Antibody changes against a family 2 glycosyltransferase

A proline set between an aspartate and an arginine marks one loop on the surface of the target, a glycosyltransferase family 2 protein from Enterobacterales. The sequence used may be just one domain, and the binder was an antibody Fv. All structures and binding effects here were predicted by a model, and none was measured.

Target: MDELKYPLVSIIMPAYNSQYTIKDTIQSVLKQTYPNWELLITDDLSSDSTPKIIKKFAAQDPRIKLYSNPLNSGASVSRNNSLKNANGEFIA

Starting design: VH: EVKLQESGPGLVAPSQSLSITCTVSGFSLTKYAVNWVRQPPGKGLEWLGMISSEGDTYYNSALKSRLSISKDNSKSQVFLKMNSLQTDDTARYYCARGAGSGPPIGMLYWGQGTSVTVSS VL: DIELTQSPASLAVSLGQRATISCRASKSSPFTGNTLVFWYQQKPGQPPKLLIYLASFRASGVPDRFWGSGSGTDFTLNIHPVEEEDAATYYCQHQYGYIITFGAGTKLEIK

Here is the predicted structure of the unmutated complex.
């Protein structure tokens, strides 16, 4: 009875100063026909509206999680922070 | 086998507090949220609140000032407390397993509920 | 806060016909599109049973004659063909973040 047909996919997303693109990127994930995903976004201390936009999505859909780097550390550190919080059987 | 079972006082006087325990088995409270839902006799479902696997709590805004949800992960128990009961709090109280990792799939597993009557 | 209006309050449908139950949200979410909609069946003396999650996905063990659709503010549960065992009360549920709201319910009777 606790059976989703679909294994969990963790989608790993670094974000930095992406205020003009991040909404469309998140919306493309929301439009996927595969239902069993989590979206793990690490914001690398953006100075623009990027984290505010991500927070709006996370407040509406619990599949979306926001994490923050304490210092601007680049995409590799941001992906690693998202990865350490992943719960899925598959990583994308 | 996933199971949830509610245990409550049955009868409570007005103005007093309600305490209900949800005992779970077949899953870990560190992996799944638990929701509280009530249903007055002959009426619809009303969500009361939930506690996440991480221990964060969220409440129905209309009832938030009177509600407290907590848990003991090691005992597999979730607790509902509601203060200042009135007769319109008479209902069947359910606990139901909420989301784990991944999508919000709703409440797949429910307890049978426990009946609470608020009467003087 | 999102309010859900469920209609009709009751519905009588002949065996083998289609039952359609509507659920309308008070407002649309511009970011997510209100796709966090769920449908439950409840028979007297039983807890609710999940039928549909994320507007259109059937829960495990739910027959294909149940299906959900909709987007934005308007969602439907369809049952076709209606069978005798489908006599029950049906609830829609919305989730916004971690906050849950139920519709008022629709009682389905077989005539």
């Amino acid at each position: 009875m606790d059976e989703l047909k679909y294994p969990l996919v963790s989608i790993i997303m670094p974000a930095y100063n992406s205020q003009y693109t991040i909404k469309d990127t998140i919306q493309s994930v929301l439009k996927q026909t595969y239902p069993n995903w989590e979206l793990l976004i690490t914001d690398d201390l953006s100075s623009d509206s990027t984290p505010k936009i991500i927070k709006k999505f996370a407040a509406q859909d619990p599949r979306i999680k926001l994490y923050s780097n304490p210092l601007n550390s680049g995409a590799s550190v941001s992906r690693n922070n998202s990865l350490k919080n992943a719960n899925g059987e598959f990583i994308a | 086998e996933v199971k949830l079972q509610e245990s409550g006082p049955g009868l409570v006087a007005p103005s007093q507090s309600l305490s209900i325990t949800c005992t779970v088995s077949g899953f870990s409270l560190t992996k799944y949220a638990v929701n509280w839902v009530r249903q007055p006799p002959g009426k619809g479902l009303e969500w009361l609140g939930m506690i996440s696997s991480e221990g964060d709590t969220y409440y129905n805004s209309a009832l938030k000032s009177r509600l407290s949800i907590s848990k003991d992960n090691s005992k597999s128990q979730v607790f509902l407390k509601m203060n200042s009961l009135q007769t319109d709090d008479t209902a069947r109280y359910y606990c139901a397993r909420g989301a784990g990792s991944g999508p919000p799939i709703g409440m797949l597993y429910w307890g049978q509920g426990t009946s609470v009557t608020v009467s003087s | 806060d999102i309010e859900l209006t469920q209609s009709p309050a009751s519905l009588a449908v002949s065996l083998g016909q289609r039952a359609t139950i509507s659920c309308r949200a008070s407002k649309s979410s511009p970011f997510t599109g209100n796709t966090l909609v769920f449908w439950y069946q409840q028979k007297p003396g039983q807890p609710p049973k999940l039928l549909i999650y994320l507007a259109s996905f059937r829960a495990s063990g739910v027959p294909d004659r149940f299906w959900g659709s909709g987007s934005g503010t308007d969602f439907t549960l369809n049952i076709h063909p209606v069978e005798e065992e489908d006599a029950a009360t049906y609830y829609c549920q919305h989730q916004y973040g971690y906050i849950i709201t139920f519709g008022a319910g629709t009682k389905l009777e077989i005539k």

Heavy- and light-chain residues carry H: and L:, numbered sequentially along each chain, and target residues have no prefix. Each trial was compared with the template, the best design up to that point.

Trial 1. Aspartate went in place of L:Phe57 and glutamate in place of L:Ser60, both in CDR-L2. The starting design had no reliable pose, so their contacts were unknown. The variant was predicted to bind more weakly. It also lacked a reliable pose, leaving the result unexplained.

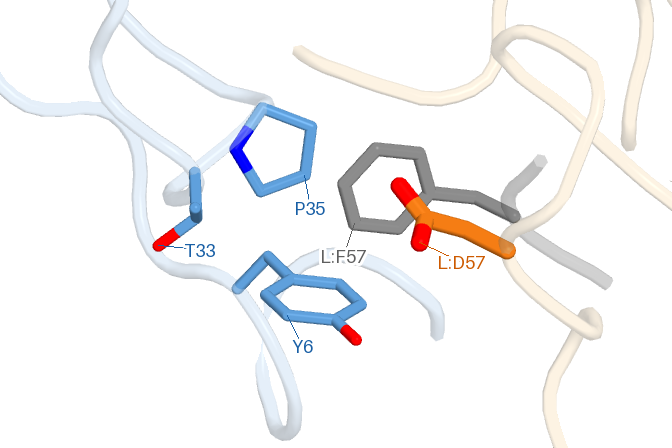
Aspartate at L:57 near Tyr6, Thr33 and Pro35, with the old side chain gray, the new one orange and target residues blue. Each close-up shows one of several predicted models, with close polar atoms joined by dashes; the description keeps to bonds found in a majority of the models.

Trial 2. Lysine in place of H:Gly102 (CDR-H3) came with aspartate in place of L:Gly33 (CDR-L1), neither glycine having known contacts. This design was predicted to bind far more tightly and became the template. A defined pose emerged, with L:Asp33 resting on Leu30 and forming a salt bridge to Arg63, despite the nearby negative charge of Asp61. H:Lys102 only grazed Leu8, Glu38, Asn85 and Asn87. The salt bridge may have anchored the pose, though neither change was tested alone.

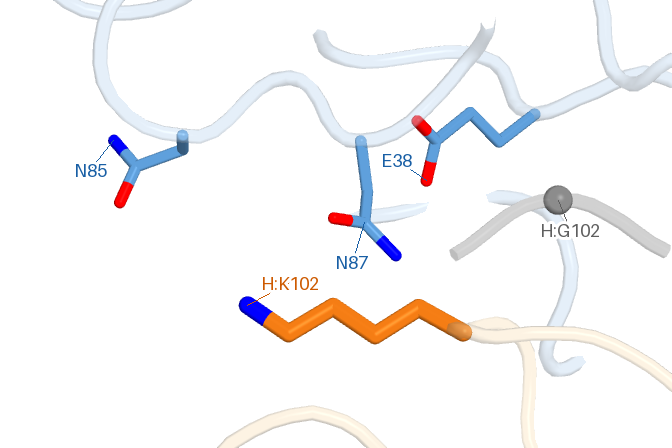
Lysine at H:102 with Glu38, Asn85 and Asn87.

Trial 3. Serine took the place of H:Lys31, which brushed Asn87, and asparagine that of L:Ser29, which hydrogen-bonded to Gln60. Predicted binding was about the same, so the template stayed. H:Ser31 made no lasting contact. L:Asn29 kept the bond and lay against Gln60, while L:Tyr96 lost its own bond to that residue, perhaps an even trade.

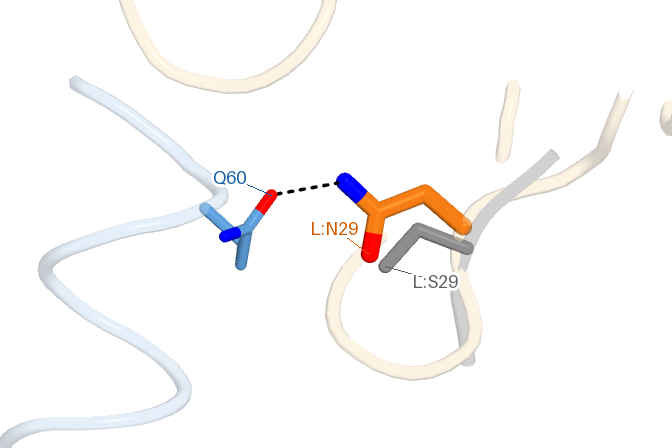
Asparagine at L:29 with Gln60.

Trial 4. The changes were tyrosine in place of H:Ser101, which grazed Leu8 and Asn87, and isoleucine in place of the framework residue L:Tyr53, which lay against Leu4. The model predicted similar binding, and neither was kept. H:Tyr101 settled on Leu8, while L:Ile53 lost touch with the target. New hydrogen bonds to Glu3 and Gln27 may have offset lost links to Asp61 and Lys65.

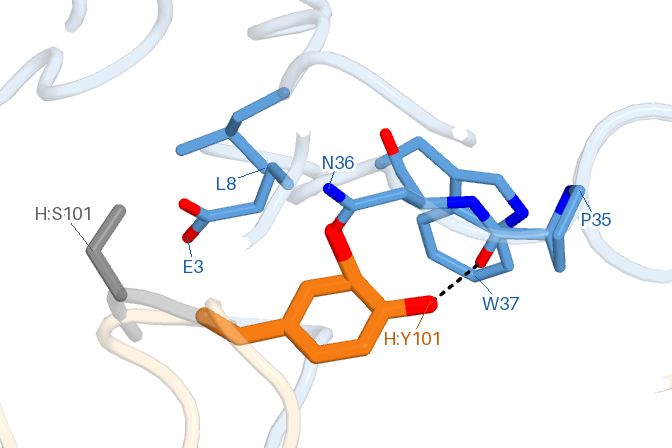
Tyrosine at H:101 with Glu3, Leu8, Pro35, Asn36 and Trp37.

Trial 5. Asparagine replaced H:Leu108, which rested on Glu3, and arginine replaced L:Leu36, which rested on Asp61. The pair was predicted to bind far more weakly, with no dependable pose. Both leucines may have supplied needed nonpolar packing, even against acidic residues.

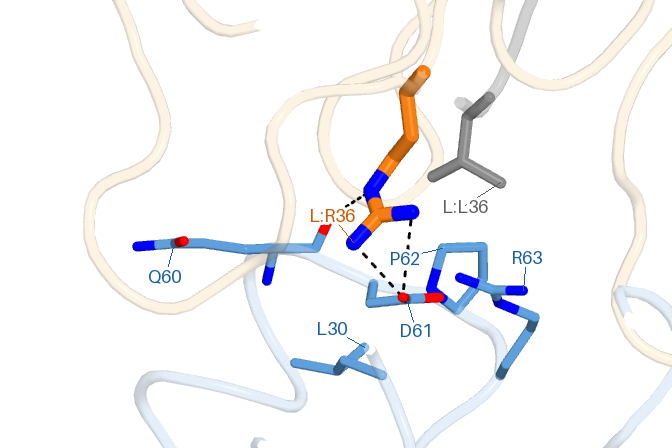
Arginine at L:36 near Leu30 and the stretch from Gln60 to Arg63.

Trial 6. Leucine went in place of L:Phe57, which lay on Tyr6 and Pro35, and glutamine in place of L:Arg58, which sat near the like charge of Lys5. Tighter binding was predicted, and this became the template. L:Leu57 kept both contacts, and L:Gln58 hydrogen-bonded to Lys5. L:Leu36 gained packing on Pro62 and Arg63, and L:Leu54 on Asn36, although H:Glu54 lost its salt bridge to Lys65. Trading repulsion for a hydrogen bond plausibly helped, but the leucine may have contributed too.

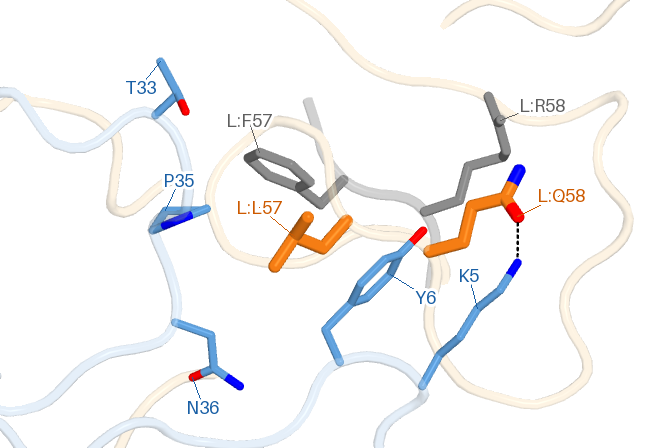
Leucine at L:57 and glutamine at L:58 with Lys5, Tyr6 and Pro35.

Trial 7. In CDR-H3, leucine replaced H:Pro103, which packed against Pro62 and Arg63, and aspartate replaced H:Gly106, which had no lasting contact. The variant was predicted to bind far more weakly and had no reliable pose. Either change could have reshaped the loop, since glycine permits backbone angles that other residues resist.

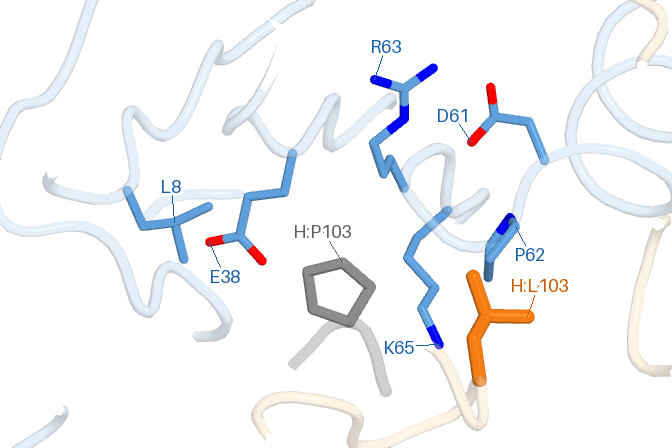
Leucine at H:103, overlaid on the template's pose, near Leu8, Pro62 and Arg63.

Trial 8. Lysine in place of L:Gly97 accompanied valine in place of L:Tyr98, both in CDR-L3. The glycine shared a backbone hydrogen bond with Gln60, and the tyrosine lay on Pro62 and hydrogen-bonded to Lys65. Far weaker binding was predicted, and no clear pose remained. Lysine may have crowded the close backbone approach, while valine lacked the tyrosine's reach and hydroxyl.

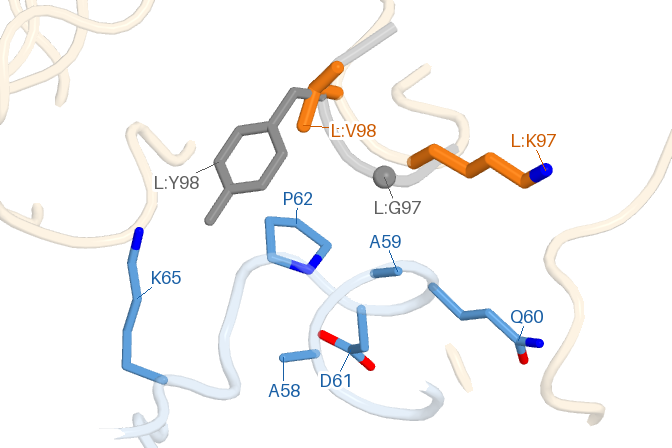
Lysine at L:97 and valine at L:98 near Gln60, Pro62 and Lys65.

Trial 9. Isoleucine went in place of L:Tyr53, now against both Leu4 and Tyr6, and phenylalanine in place of L:Tyr98, the partner of Pro62 and Lys65. This design was predicted to bind far more weakly. L:Ile53 made no steady contact, and L:Phe98 stayed on Pro62 without bonding to Lys65. Trial 4 had tolerated the isoleucine, which casts suspicion on the missing L:Tyr98 hydroxyl, although the template and accompanying change differed there.

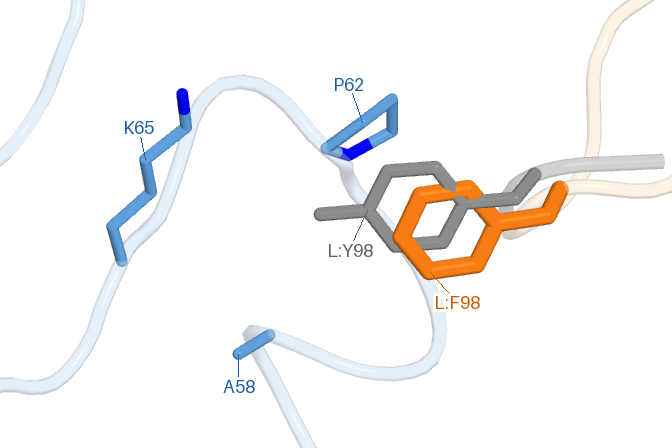
Phenylalanine at L:98 with Ala58, Pro62 and Lys65.

Trial 10. Serine replaced H:Ala99, which touched Leu4, and tyrosine replaced L:Thr35, which skimmed Pro35 and Arg63. The prediction was for weaker binding. H:Ser99 lost Leu4, and L:Tyr35 packed against Pro35. The ring may have displaced CDR-L1, as L:Thr32 moved from Asp61 to Leu30 and L:Asp33 left Leu30.

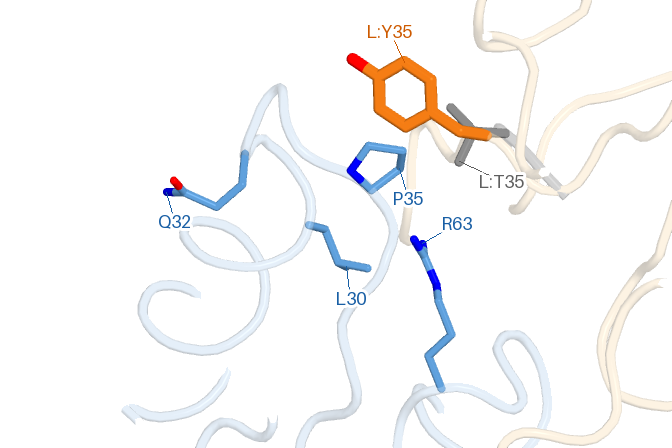
Tyrosine at L:35 with Leu30, Gln32, Pro35 and Arg63.

Trial 11. Aspartate took the place of L:Tyr53, which covered Leu4 and Tyr6, and methionine that of L:Gln58, which bonded to Lys5. Together they were predicted to bind far more weakly. L:Asp53 reached only Leu4, and L:Met58 just brushed Lys5 and Tyr6. A charge beside nonpolar surface and the loss of a hydrogen bond probably both hurt.

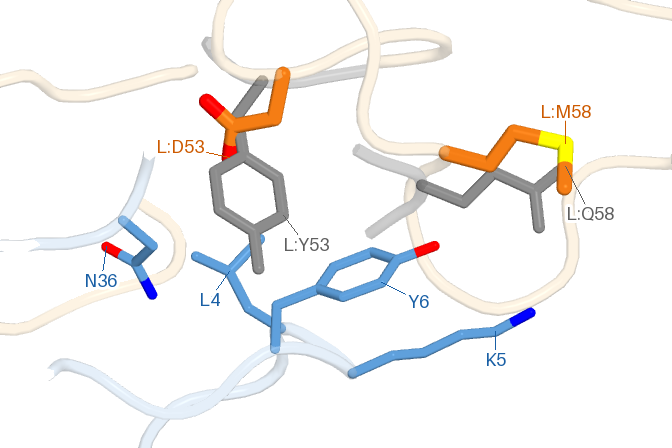
Aspartate at L:53 and methionine at L:58 with Leu4, Lys5, Tyr6 and Asn36.

Trial 12. Arginine went in place of L:Tyr53, on Leu4 and Tyr6, and tyrosine in place of L:Leu57, on Tyr6 and Pro35. The variant was predicted to bind more weakly. L:Arg53 found no stable partner, L:Tyr57 bonded to the Thr33 backbone, and L:Thr32 left Asp61. The new bond apparently could not replace the nonpolar packing around Tyr6.

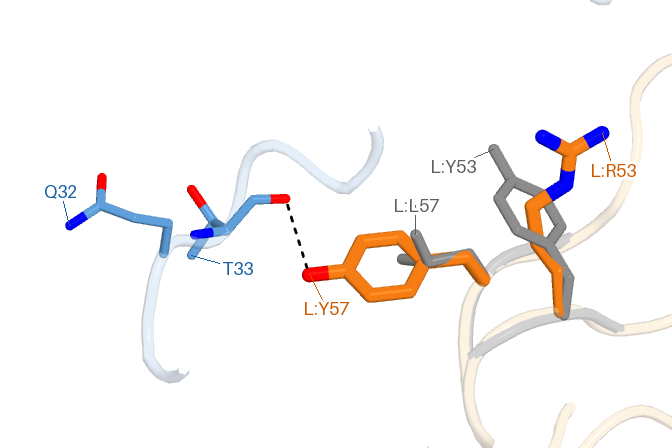
Tyrosine at L:57 and arginine at L:53, with Gln32 and Thr33.

Trial 13. Tyrosine in place of H:Ser101, which grazed Asn87, joined tryptophan in place of L:Phe31, which lay across Lys56, Phe57 and Gln60. Predicted binding hardly moved, and the template stayed. H:Tyr101 packed against Asn87, and L:Trp31 kept the same three partners, while L:Leu36 lost Pro62. That helix face seemed to accept either ring.

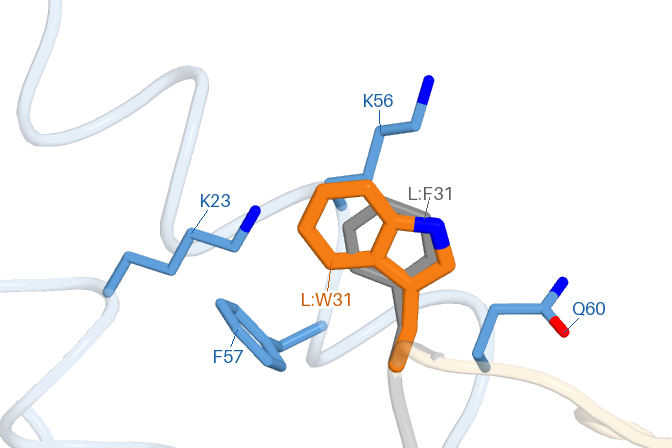
Tryptophan at L:31 with Lys23, Lys56, Phe57 and Gln60.

Trial 14. Threonine replaced both L:Ser29, bonded to Gln60, and L:Leu36, which spanned Asp61, Pro62 and Arg63. Binding was predicted to be far weaker, with no trustworthy pose. L:29 had accepted asparagine, whereas both trials that removed L:Leu36 lost the pose, so the leucine was the likelier cause.

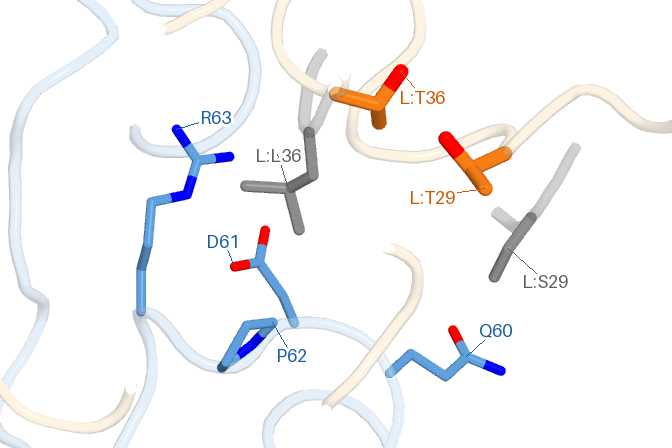
Threonines at L:29 and L:36 near Gln60, Asp61, Pro62 and Arg63.

Trial 15. Leucine went in place of L:Thr35, lightly touching Pro35 and Arg63, and arginine in place of L:Tyr98, which held Pro62 and Lys65. The design was predicted to bind far more weakly. It took a different pose, with L:Leu35 on Val9 and Phe90 and L:Arg98 on Thr33. In the old pose, arginine would have faced Lys65, a likely repulsion.

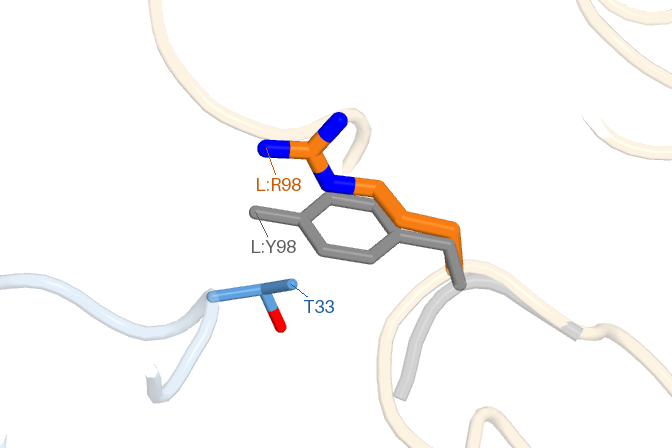
Arginine at L:98 with Thr33.

Trial 16. Valine replaced L:Thr32, which lay against Asp61 and hydrogen-bonded to it, and asparagine replaced L:Tyr53, on Leu4 and Tyr6. Weaker binding was predicted. The pose shifted, leaving L:Val32 grazing Leu30, L:Asn53 on Met1 and L:Asp33 without its salt bridge. Valine matches threonine's shape but has no hydroxyl, which may have loosened CDR-L1, though the lost ring could also have mattered.

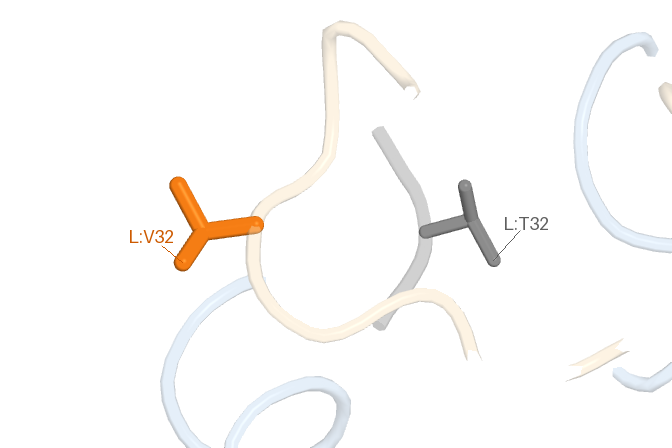
Valine at L:32, with no target residue near enough to draw.

Trial 17. Leucine in place of H:Pro103, which rested on Pro62 and Arg63, came with lysine in place of L:Thr35, which skimmed Pro35 and Arg63. The pair was predicted to bind more tightly and became the template. H:Leu103 packed against Leu8, a good nonpolar match, while L:Lys35 only brushed Thr33 and Pro35. Neither was tested alone, but the result suggested that aspartate at H:106 had been the problem in trial 7.

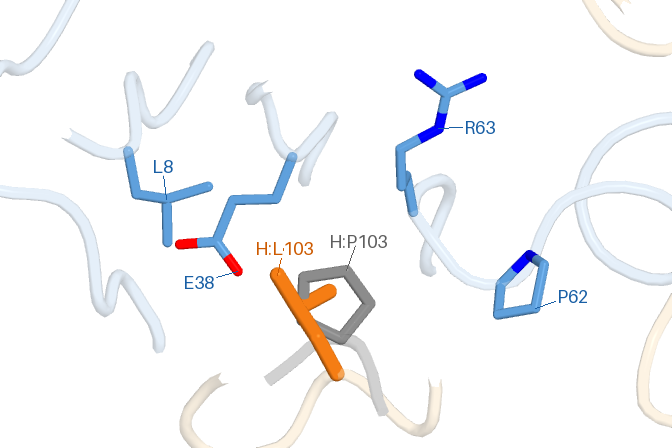
Leucine at H:103 with Leu8, Glu38, Pro62 and Arg63.

That design was the best overall, predicted to bind far more tightly than the start and with a well-defined interface. It carried H:Lys102, H:Leu103, L:Asp33, L:Lys35, L:Leu57 and L:Gln58.

Final design: VH: EVKLQESGPGLVAPSQSLSITCTVSGFSLTKYAVNWVRQPPGKGLEWLGMISSEGDTYYNSALKSRLSISKDNSKSQVFLKMNSLQTDDTARYYCARGAGSKLPIGMLYWGQGTSVTVSS VL: DIELTQSPASLAVSLGQRATISCRASKSSPFTDNKLVFWYQQKPGQPPKLLIYLASLQASGVPDRFWGSGSGTDFTLNIHPVEEEDAATYYCQHQYGYIITFGAGTKLEIK

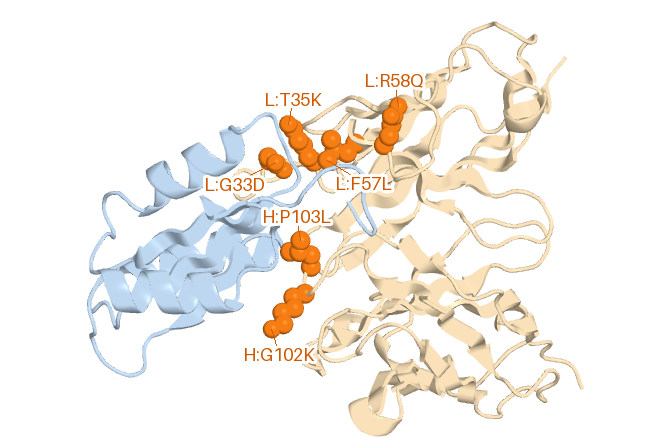
The final complex, with the target pale blue, the binder pale orange and the changed side chains as orange spheres.

The predictions favored a close grip on Gln60 through Arg63. This meant an acid at L:33 for Arg63, a hydroxyl at L:32 for Asp61, leucine at L:36, and a small polar residue at L:29 and glycine at L:97 for Gln60. Tyrosine at L:98 covered Pro62, as did H:Pro104 and H:Ile105, although its bond to Lys65 was not seen in the final design. An aromatic ring at L:31 suited the neighboring helix.

Toward the target's N-terminus, the predictions favored nonpolar packing from L:Tyr53 and H:Ala99 on Leu4, L:Leu57 on Tyr6 and Pro35, and H:Leu103 on Leu8. Glu3 paired with H:Arg97 and lay against H:Leu108, while Lys5 suited neutral or acidic partners such as L:Gln58 and L:Asp64. With the caution that changes always came in pairs, the predictions argued against positive charge facing Lys5 or Lys65, charged residues at L:53, aspartate at H:106, and giving up L:Leu36 or L:Tyr98.